User: A histidine in an exposed loop is the most distinctive residue of this site, since both chains of the starting antibody reach it. The target is the response regulatory domain of hybrid signal transduction histidine kinase M from Dictyostelium discoideum, and the binder is an antibody Fv. Here are the two sequences.
Target: NILLVEDNLVNAKIAMTVLRKHNFRVELSKNGQLAMERIKQSHSSFDLILMDIHMPVMDGITCSKLTRKFETEHGLKHLPIIALTADATTGHKNLCLEAGCNEFMSKPLDYALLISLLKKLV
Starting binder: VH: EVQLVESGGGLVQPGGSLRLSCAASGFTLSDRYMTWVRQAPGKGLEWVSVIDFDDVTNYADSVKGRFTISRHNSKNTLFLQMNSLRAEDTAVYYCARADGSGIFDVWGQGTTVTVSS VL: DIQMTQSPSSLSASVGDRVTITCRASQSIKIFLNWYQQKPGKAPKLLIFASSNLETGAPSRFSGSGSGTDFTLTISSLQPEDFATYYCQQGYDPQPYTFGQGTKLEIK

Predicted complex (target, then binder):
């Protein structure tokens, strides 16, 4: 069961369609704030988070930090977080790692590579 | 240069108390998760406690109720108050800088606590 | 608690050897596995995080692999400064985080 955090509805629909074809259950949150609400409600129901970094309201860096904070404070097992980003610079990757992201996928997404990575991380 | 330096270790009798300090330099301690990890003589590593950047704390079951992790942000210093000490608490105590996913990236040199009658 | 079991507990090797150390978790920890090097009288030093990511400043001869329950640390060509004790640690369950019992690597 995957939490997809993505504000672009066209990108979200494409991703959900591909992931569901490969037998993943996928739930969408349209921004980081909605994602945090869902994580606080039902952390144990998810196996992994796909986190778009650049979003309005609450960006993916902030959402990742708050997820890790929530997990640590409540003694919860950590969910793998894959950062989805167009920015592959070393400095940006370090910001994501410091926020608690575990892996990266550059945009535009290579869905074959994504499926392979998901099977490794779950 | 990022550095952690522990102090406050020593010899103490069972039931006694000690307060360990960990001075941080090269980074702002209040921006990070901070943790204590201990190593009994000739043994492996054991996680003790963590404090997050909002001062929320967690403890290993073996020390809950006896140990308190805290920090003084203006002094950039982490503390571990150890009460009701037992022989099995004898160890080198390390402070370490952590992230939210349990990676301990910077360690101090350790301070030795010996609990013996 | 998630138990971490390392193999072997000790080994002897020569400079230039390829060395492999394994770590097994009692349940899946996904990719949340870190490796540390500890020299006698010194604090542990992070080498590998999240199974396969080399820490900044760590020598490129160190590599990690694995997911789920089985993980491997590999040193491709052993150097004199690599003789130390190596610990794996799971970061998946924070209550508590747990370490393997260590693997002591000695000069042959």
């Amino acid at each position: 069961n995957i939490l997809l955090v993505e504000d672009n509805l066209v990108n979200a629909k494409i991703a959900m369609t591909v992931l569901r074809k490969h037998n993943f259950r996928v739930e969408l949150s349209k921004n980081g704030q909605l994602a945090m609400e869902r994580i606080k409600q039902s952390h144990s129901s998810f196996d992994l988070i796909l986190m778009d970094i650049h979003m309005p309201v609450m960006d993916g860096i902030t959402c990742s930090k708050l997820t890790r904070k929530f997990e640590t404070e409540h003694g919860l097992k950590h969910l793998p977080i894959i950062a989805l980003t167009a920015d592959a610079t070393t400095g940006h990757k370090n910001l994501c790692l410091e926020a608690g992201c575990n892996e990266f996928m550059s945009k535009p997404l290579d869905y074959a590579l994504l499926i392979s990575l998901l099977k490794k991380l779950v | 240069e990022v550095q952690l330096v522990e102090s406050g270790g020593g010899l103490v009798q069972p039931g006694g108390s000690l307060r360990l300090s960990c001075a941080a330099s090269g980074f702002t301690l209040s921006d990070r998760y901070m943790t204590w990890v201990r190593q009994a003589p000739g043994k492996g590593l054991e996680w003790v406690s963590v404090i997050d950047f909002d001062d929320v704390t967690n403890y290993a079951d073996s020390v809950k109720g006896r140990f308190t992790i805290s920090r003084h942000n203006s002094k950039n210093t982490l503390f571990l108050q150890m009460n009701s000490l037992r022989a099995e608490d004898t160890a080198v105590y390390y402070c370490a800088r952590a992230d939210g996913s349990g990676i301990f990236d910077v360690w101090g040199q350790g301070t030795t606590v010996t609990v013996s009658s | 608690d998630i138990q971490m079991t390392q193999s072997p507990s000790s080994l002897s090797a020569s400079v230039g050897d390829r060395v492999t150390i394994t770590c097994r978790a009692s349940q899946s920890i996904k990719i949340f596995l870190n490796w540390y090097q500890q020299k006698p009288g010194k604090a542990p030093k992070l080498l590998i995080f999240a199974s396969s990511n080399l820490e900044t400043g760590a020598p490129s001869r160190f590599s990690g692999s694995g997911s789920g329950t089985d993980f491997t640390l590999t040193i491709s060509s052993l150097q004199p400064e690599d003789f130390a004790t190596y610990y794996c640690q799971q970061g998946y369950d924070p209550q508590p985080y747990t370490f393997g019992q260590g693997t002591k690597l000695e000069i042959k």
What surrounds that histidine, and how far can the answers be trusted?

Advisor: Everything here, structures and outcomes alike, is computed; none of it is measured. Residues are numbered straight along each chain, not by an antibody scheme. The histidine is target His78. In the starting model, heavy-chain Gly100 and light-chain Gly91, Tyr92 and Tyr97 hydrogen-bond to it, and light-chain Phe32 packs against it. To one side lie target Lys69, Thr72 and Glu73, met by the heavy chain; to the other, target Asp47, Pro80 and Asn102, met by the light chain.

User: Start with heavy-chain CDR-H3. Does the binder bind the target better with Asp99 to Leu?

Advisor: No, the prediction is far worse, so the baseline stays as it is. Asp99 only grazes target Leu97, and with Leu the model finds no placement it can trust. The change swaps a negative charge for a greasy side chain, but so slight a contact doesn't explain so large a loss.

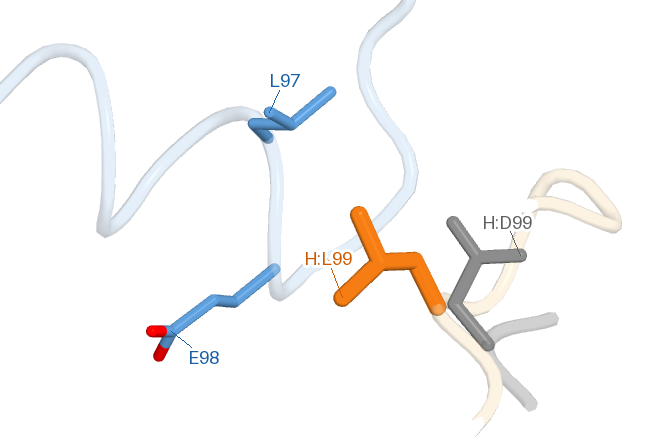
Heavy-chain Asp99 to Leu near target Leu97 and Glu98, with the old side chain gray, the new one orange and the target blue. These views use one predicted model apiece and draw its polar contacts as dashes; the text follows the consensus of the predictions, so the two can differ.

User: Could you kindly advise me whether heavy-chain Ser101 to Thr, also in CDR-H3, weakens or strengthens the grip of this binder on the target?

Advisor: It strengthens it, by prediction, and Thr101 joins the baseline. Ser101 lightly touches target Arg68, His78 and Asn102; Thr101 packs properly against Arg68 and His78. Light-chain Pro94 now packs on His78 too. Threonine's extra methyl group probably fills space that serine leaves open.

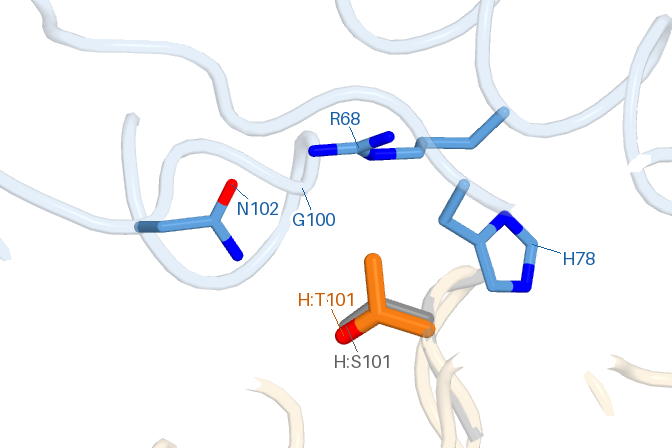
Heavy-chain Ser101 to Thr beside target Arg68, His78, Gly100 and Asn102.

User: What's the likely effect of heavy-chain Asp99 to Thr, a small polar replacement this time?

Advisor: Likely a large loss in binding; the baseline keeps Asp99. Thr99 grazes target Leu97 just as Asp99 does. Elsewhere, heavy-chain Arg32 gains a salt bridge with target Glu98, while heavy-chain Asn58 loses its hydrogen bond to the backbone of target Thr72. Leu and Thr both remove the negative charge, so that charge may matter, though the contacts don't show how.

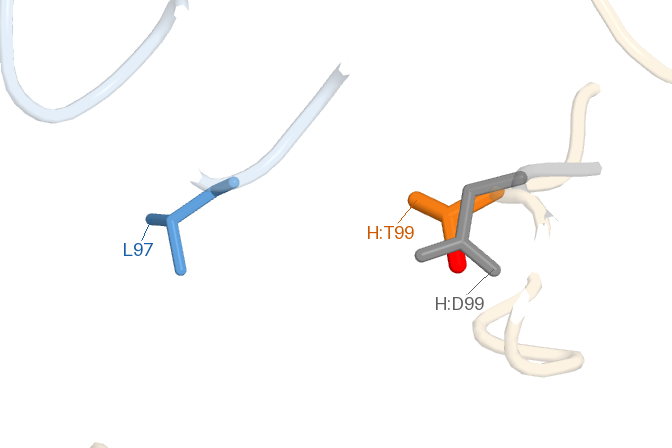
Heavy-chain Asp99 to Thr near target Leu97.

User: Is light-chain Pro94 to Ser, in CDR-L3, expected to be affinity-enhancing or affinity-reducing?

Advisor: Expected to be strongly reducing, so Pro94 stays. It packs on target Gly75, Leu76 and His78, and the serine candidate has no reliable predicted placement. Serine is smaller and more polar, so it probably can't replace proline's nonpolar surface.

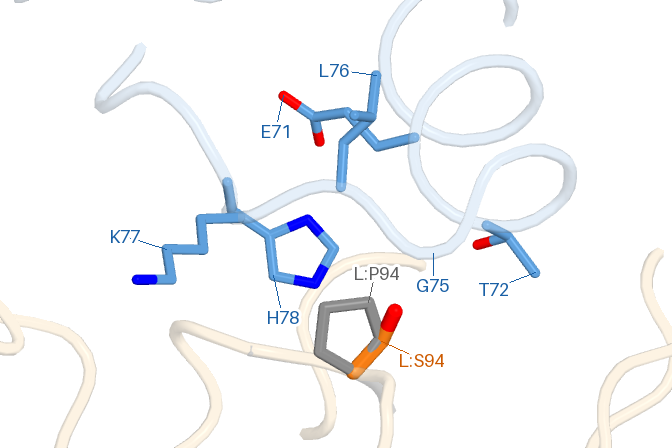
Light-chain Pro94 to Ser, with target Glu71, Thr72, Gly75, Leu76, Lys77 and His78.

User: Answer with up, down, or flat: how does light-chain Phe32 to Tyr, in CDR-L1, affect binding?

Advisor: Down, and by a wide margin in the prediction; Phe32 stays. Its ring packs among target His78, Leu79, Pro80 and Asn102. Tyrosine keeps the ring and adds a hydroxyl, yet the model loses a dependable placement. The likely trouble is a polar group where a plain ring fits.

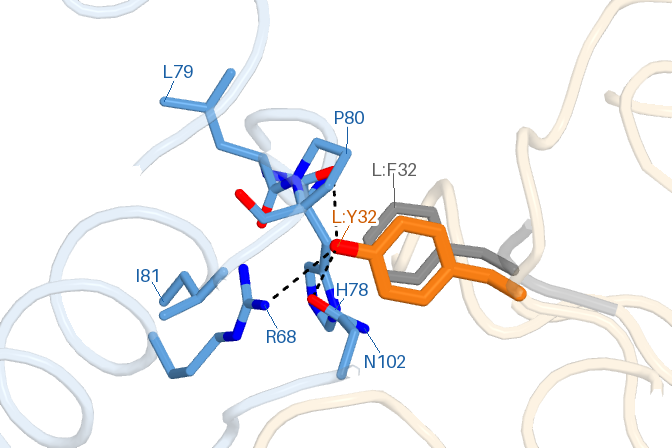
Light-chain Phe32 to Tyr, with target Arg68, His78, Leu79, Pro80, Ile81 and Asn102.

User: Were the binder to carry light-chain Asn53 to Ser, in CDR-L2, how would it fare against the target relative to the baseline?

Advisor: Likely on par with it, and the change isn't carried forward. Asn53 just brushes target Asn102 and Glu103, and the shorter Ser53 makes no steady contact. There was probably little there to lose.

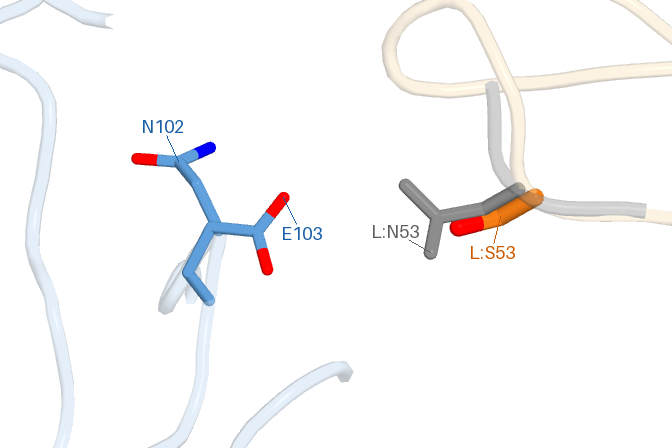
Light-chain Asn53 to Ser near target Asn102 and Glu103.

User: Back to CDR-L3. Does the binder bind the target better with light-chain Pro94 to Lys?

Advisor: No, it is predicted to be far worse, and Pro94 stays. The packing on target Gly75, Leu76 and His78 has no trustworthy replacement in the model. Lysine is long and charged where serine is short and neutral, but both give up proline's compact nonpolar ring, which is probably what counts.

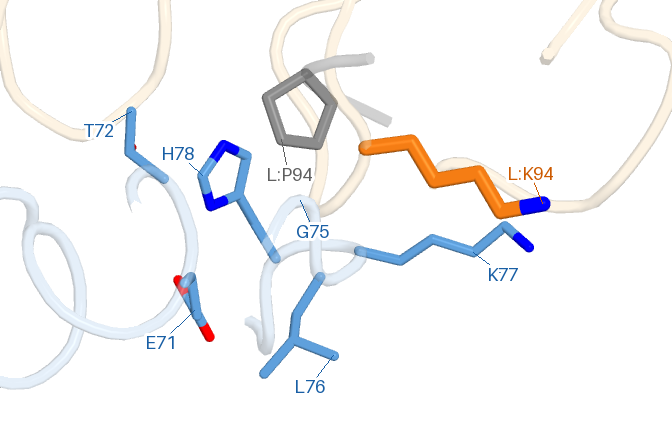
Light-chain Pro94 to Lys, laid onto the earlier design's pose, with target Glu71, Thr72, Gly75, Leu76, Lys77 and His78.

User: Could you kindly advise me whether light-chain Tyr97 to Trp, in CDR-L3, weakens or strengthens the grip on the target?

Advisor: It weakens it greatly, by prediction, so Tyr97 stays. Tyr97 hydrogen-bonds to target His78, and the tryptophan candidate settles into no convincing placement. Tryptophan is bulkier and lacks tyrosine's hydroxyl, so it probably can't stand in for it.

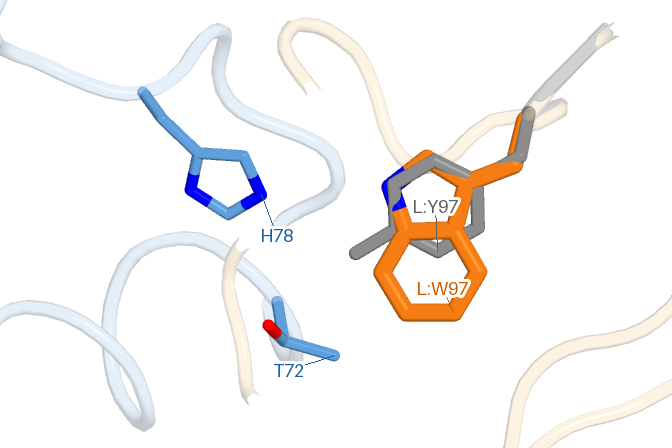
Light-chain Tyr97 to Trp, laid onto the earlier design's pose, with target Thr72 and His78.

User: What's the likely effect of light-chain Phe49 to Tyr, at a framework position?

Advisor: Likely no real change, and the baseline keeps Phe49. Either residue packs on target Leu97. The aromatic ring is probably what this contact uses, and both side chains have one.

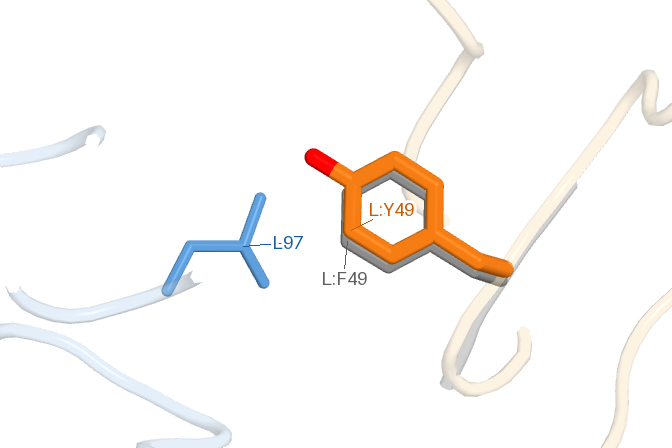
Light-chain Phe49 to Tyr against target Leu97.

User: Is light-chain Phe32 to Ala, which removes the ring altogether, expected to be affinity-enhancing or affinity-reducing?

Advisor: Expected to be strongly reducing; Phe32 stays again. Its packing on target His78, Leu79, Pro80 and Asn102 goes, and the model offers no firm placement in exchange. Alanine is probably too small to fill the space. With the tyrosine result, this suggests the site needs a ring here, and one without a hydroxyl.

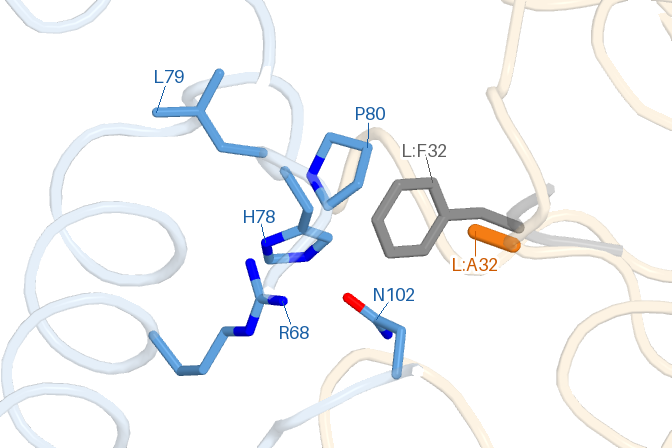
Light-chain Phe32 to Ala, laid onto the earlier design's pose, with target Arg68, His78, Leu79, Pro80 and Asn102.

User: Answer with up, down, or flat: how does light-chain Gly91 to Asn, in CDR-L3, affect binding?

Advisor: Flat, in the prediction, so Gly91 stays. Glycine and asparagine alike only skim target His78. Elsewhere, heavy-chain Arg32 gains a salt bridge with target Glu98, and heavy-chain Gly100 loses its backbone hydrogen bond to His78. The new side chain probably matters little because it finds no firm contact.

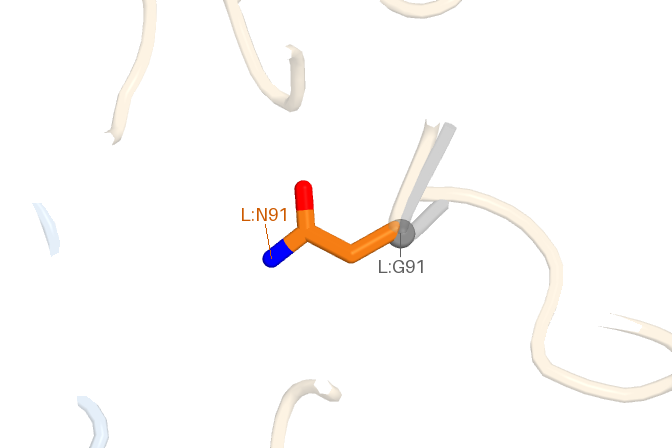
Light-chain Gly91 to Asn, with no target residue close enough to be drawn.

User: Were the binder to carry light-chain Lys30 to Asn, in CDR-L1, how would it fare relative to the baseline?

Advisor: Likely far worse, so Lys30 stays. Its side chain hydrogen-bonds to the backbone of target Asp47 and packs on target Pro80. With asparagine the model can't place the binder confidently. Asparagine is shorter and uncharged, and probably can't do both jobs.

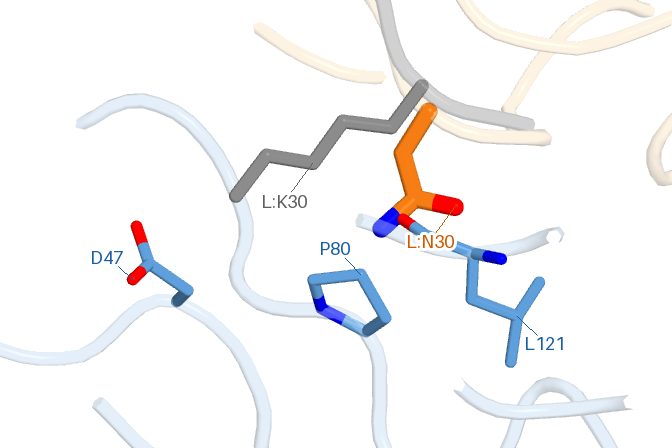
Light-chain Lys30 to Asn, laid onto the earlier design's pose, with target Asp47, Pro80 and Leu121.

User: Does the binder bind the target better with light-chain Lys30 to Asp, which reverses the charge?

Advisor: No, the prediction is again far worse, and Lys30 stays. The same contacts with target Asp47 and Pro80 are at stake, and again no placement can be relied on. Aspartate is as short as asparagine and also brings a negative charge near Asp47, which probably doesn't help.

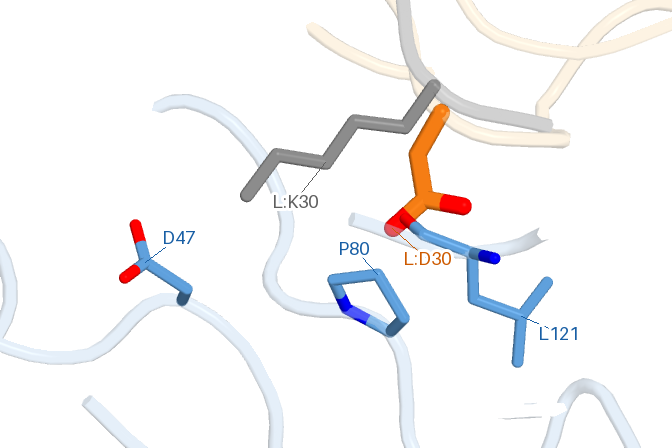
Light-chain Lys30 to Asp, laid onto the earlier design's pose, with target Asp47, Pro80 and Leu121.

User: Could you kindly advise me whether heavy-chain Gly100 to Thr, in CDR-H3, weakens or strengthens the grip on the target?

Advisor: It weakens it severely, by prediction, so the baseline keeps Gly100. That glycine's backbone hydrogen-bonds to target His78, and the threonine candidate has no dependable placement. Glycine has no side chain, so the added bulk probably doesn't fit.

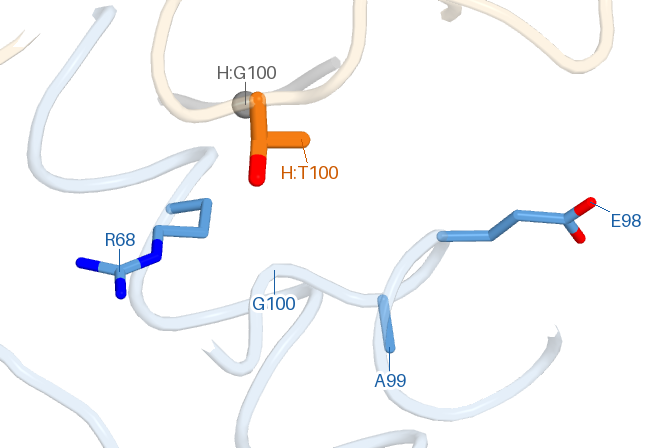
Heavy-chain Gly100 to Thr, with target Arg68, Glu98, Ala99 and Gly100.

User: What's the likely effect of heavy-chain Asp52 to Ala, in CDR-H2?

Advisor: Likely a gain in binding, and Ala52 joins Thr101 in the baseline. Asp52 has a salt bridge with target Lys69 but also sits near target Glu73, a like charge. Ala52 hardly meets Lys69. Around it, heavy-chain Phe53 now packs on target Lys65 and heavy-chain Val56 on Lys69, while light-chain Ile31 and Phe32 lose some packing. Relief from the repulsion probably outweighs the lost salt bridge, since heavy-chain Asp54 still pairs with Lys69.

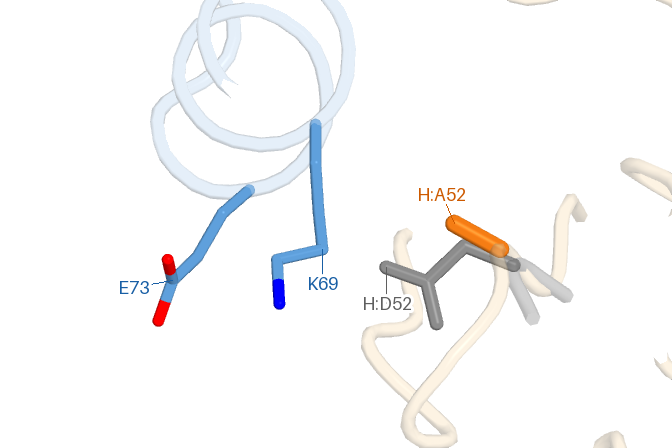
Heavy-chain Asp52 to Ala beside target Lys69 and Glu73.

User: Is heavy-chain Thr101 to Ser, now tried alongside Ala52, expected to be affinity-enhancing or affinity-reducing?

Advisor: Expected to be reducing, so Thr101 stays. Its packing on target Arg68 and His78 thins to light touches. Heavy-chain Arg32 gains a salt bridge with target Glu98 and light-chain Phe49 packs on target Leu97, yet the candidate still ranks lower. Losing the methyl group is the likely reason, in line with the earlier gain from serine to threonine.

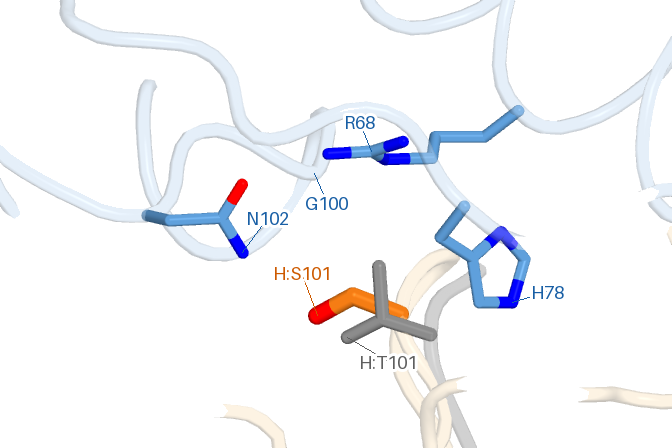
Heavy-chain Thr101 to Ser beside target Arg68, His78, Gly100 and Asn102.

User: Which design ends up best?

Advisor: The baseline with heavy-chain Ala52 and Thr101, predicted to be far better than the start, with moderate confidence in its interface.
Final binder: VH: EVQLVESGGGLVQPGGSLRLSCAASGFTLSDRYMTWVRQAPGKGLEWVSVIAFDDVTNYADSVKGRFTISRHNSKNTLFLQMNSLRAEDTAVYYCARADGTGIFDVWGQGTTVTVSS VL: DIQMTQSPSSLSASVGDRVTITCRASQSIKIFLNWYQQKPGKAPKLLIFASSNLETGAPSRFSGSGSGTDFTLTISSLQPEDFATYYCQQGYDPQPYTFGQGTKLEIK

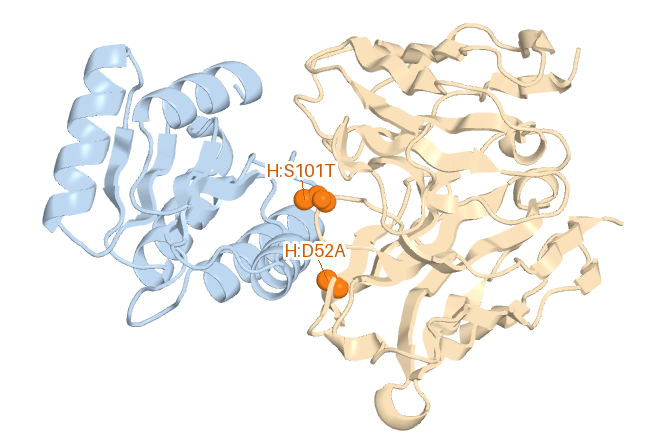
The whole final complex, target pale blue and binder pale orange, with heavy-chain Ala52 and Thr101 as orange spheres.

User: So what does this target want from a binder?

Advisor: The predictions favor a close fit around target His78. In the light chain, keep a plain aromatic ring at Phe32, proline at 94, tyrosine at 97 and a long, positive lysine at 30; every replacement tried at these positions is predicted to cost a great deal. In the heavy chain, keep glycine at 100, where threonine fails, and threonine at 101, where the methyl group appears to help in both directions. Keep Asp99 too, though why it matters remains unclear. Near target Lys69 and Glu73, one acid, Asp54, seems to be enough, and a small neutral residue at 52 is favored over a second. Light-chain positions 49, 53 and 91 tolerate the single change tried at each. Heavy-chain Tyr33 and Asn58 hydrogen-bond to the backbone of target Lys69 and Thr72, but no change tests them. Above all, avoid added bulk at heavy-chain Gly100, a hydroxyl on the Phe32 ring, and short or negative side chains at light-chain position 30.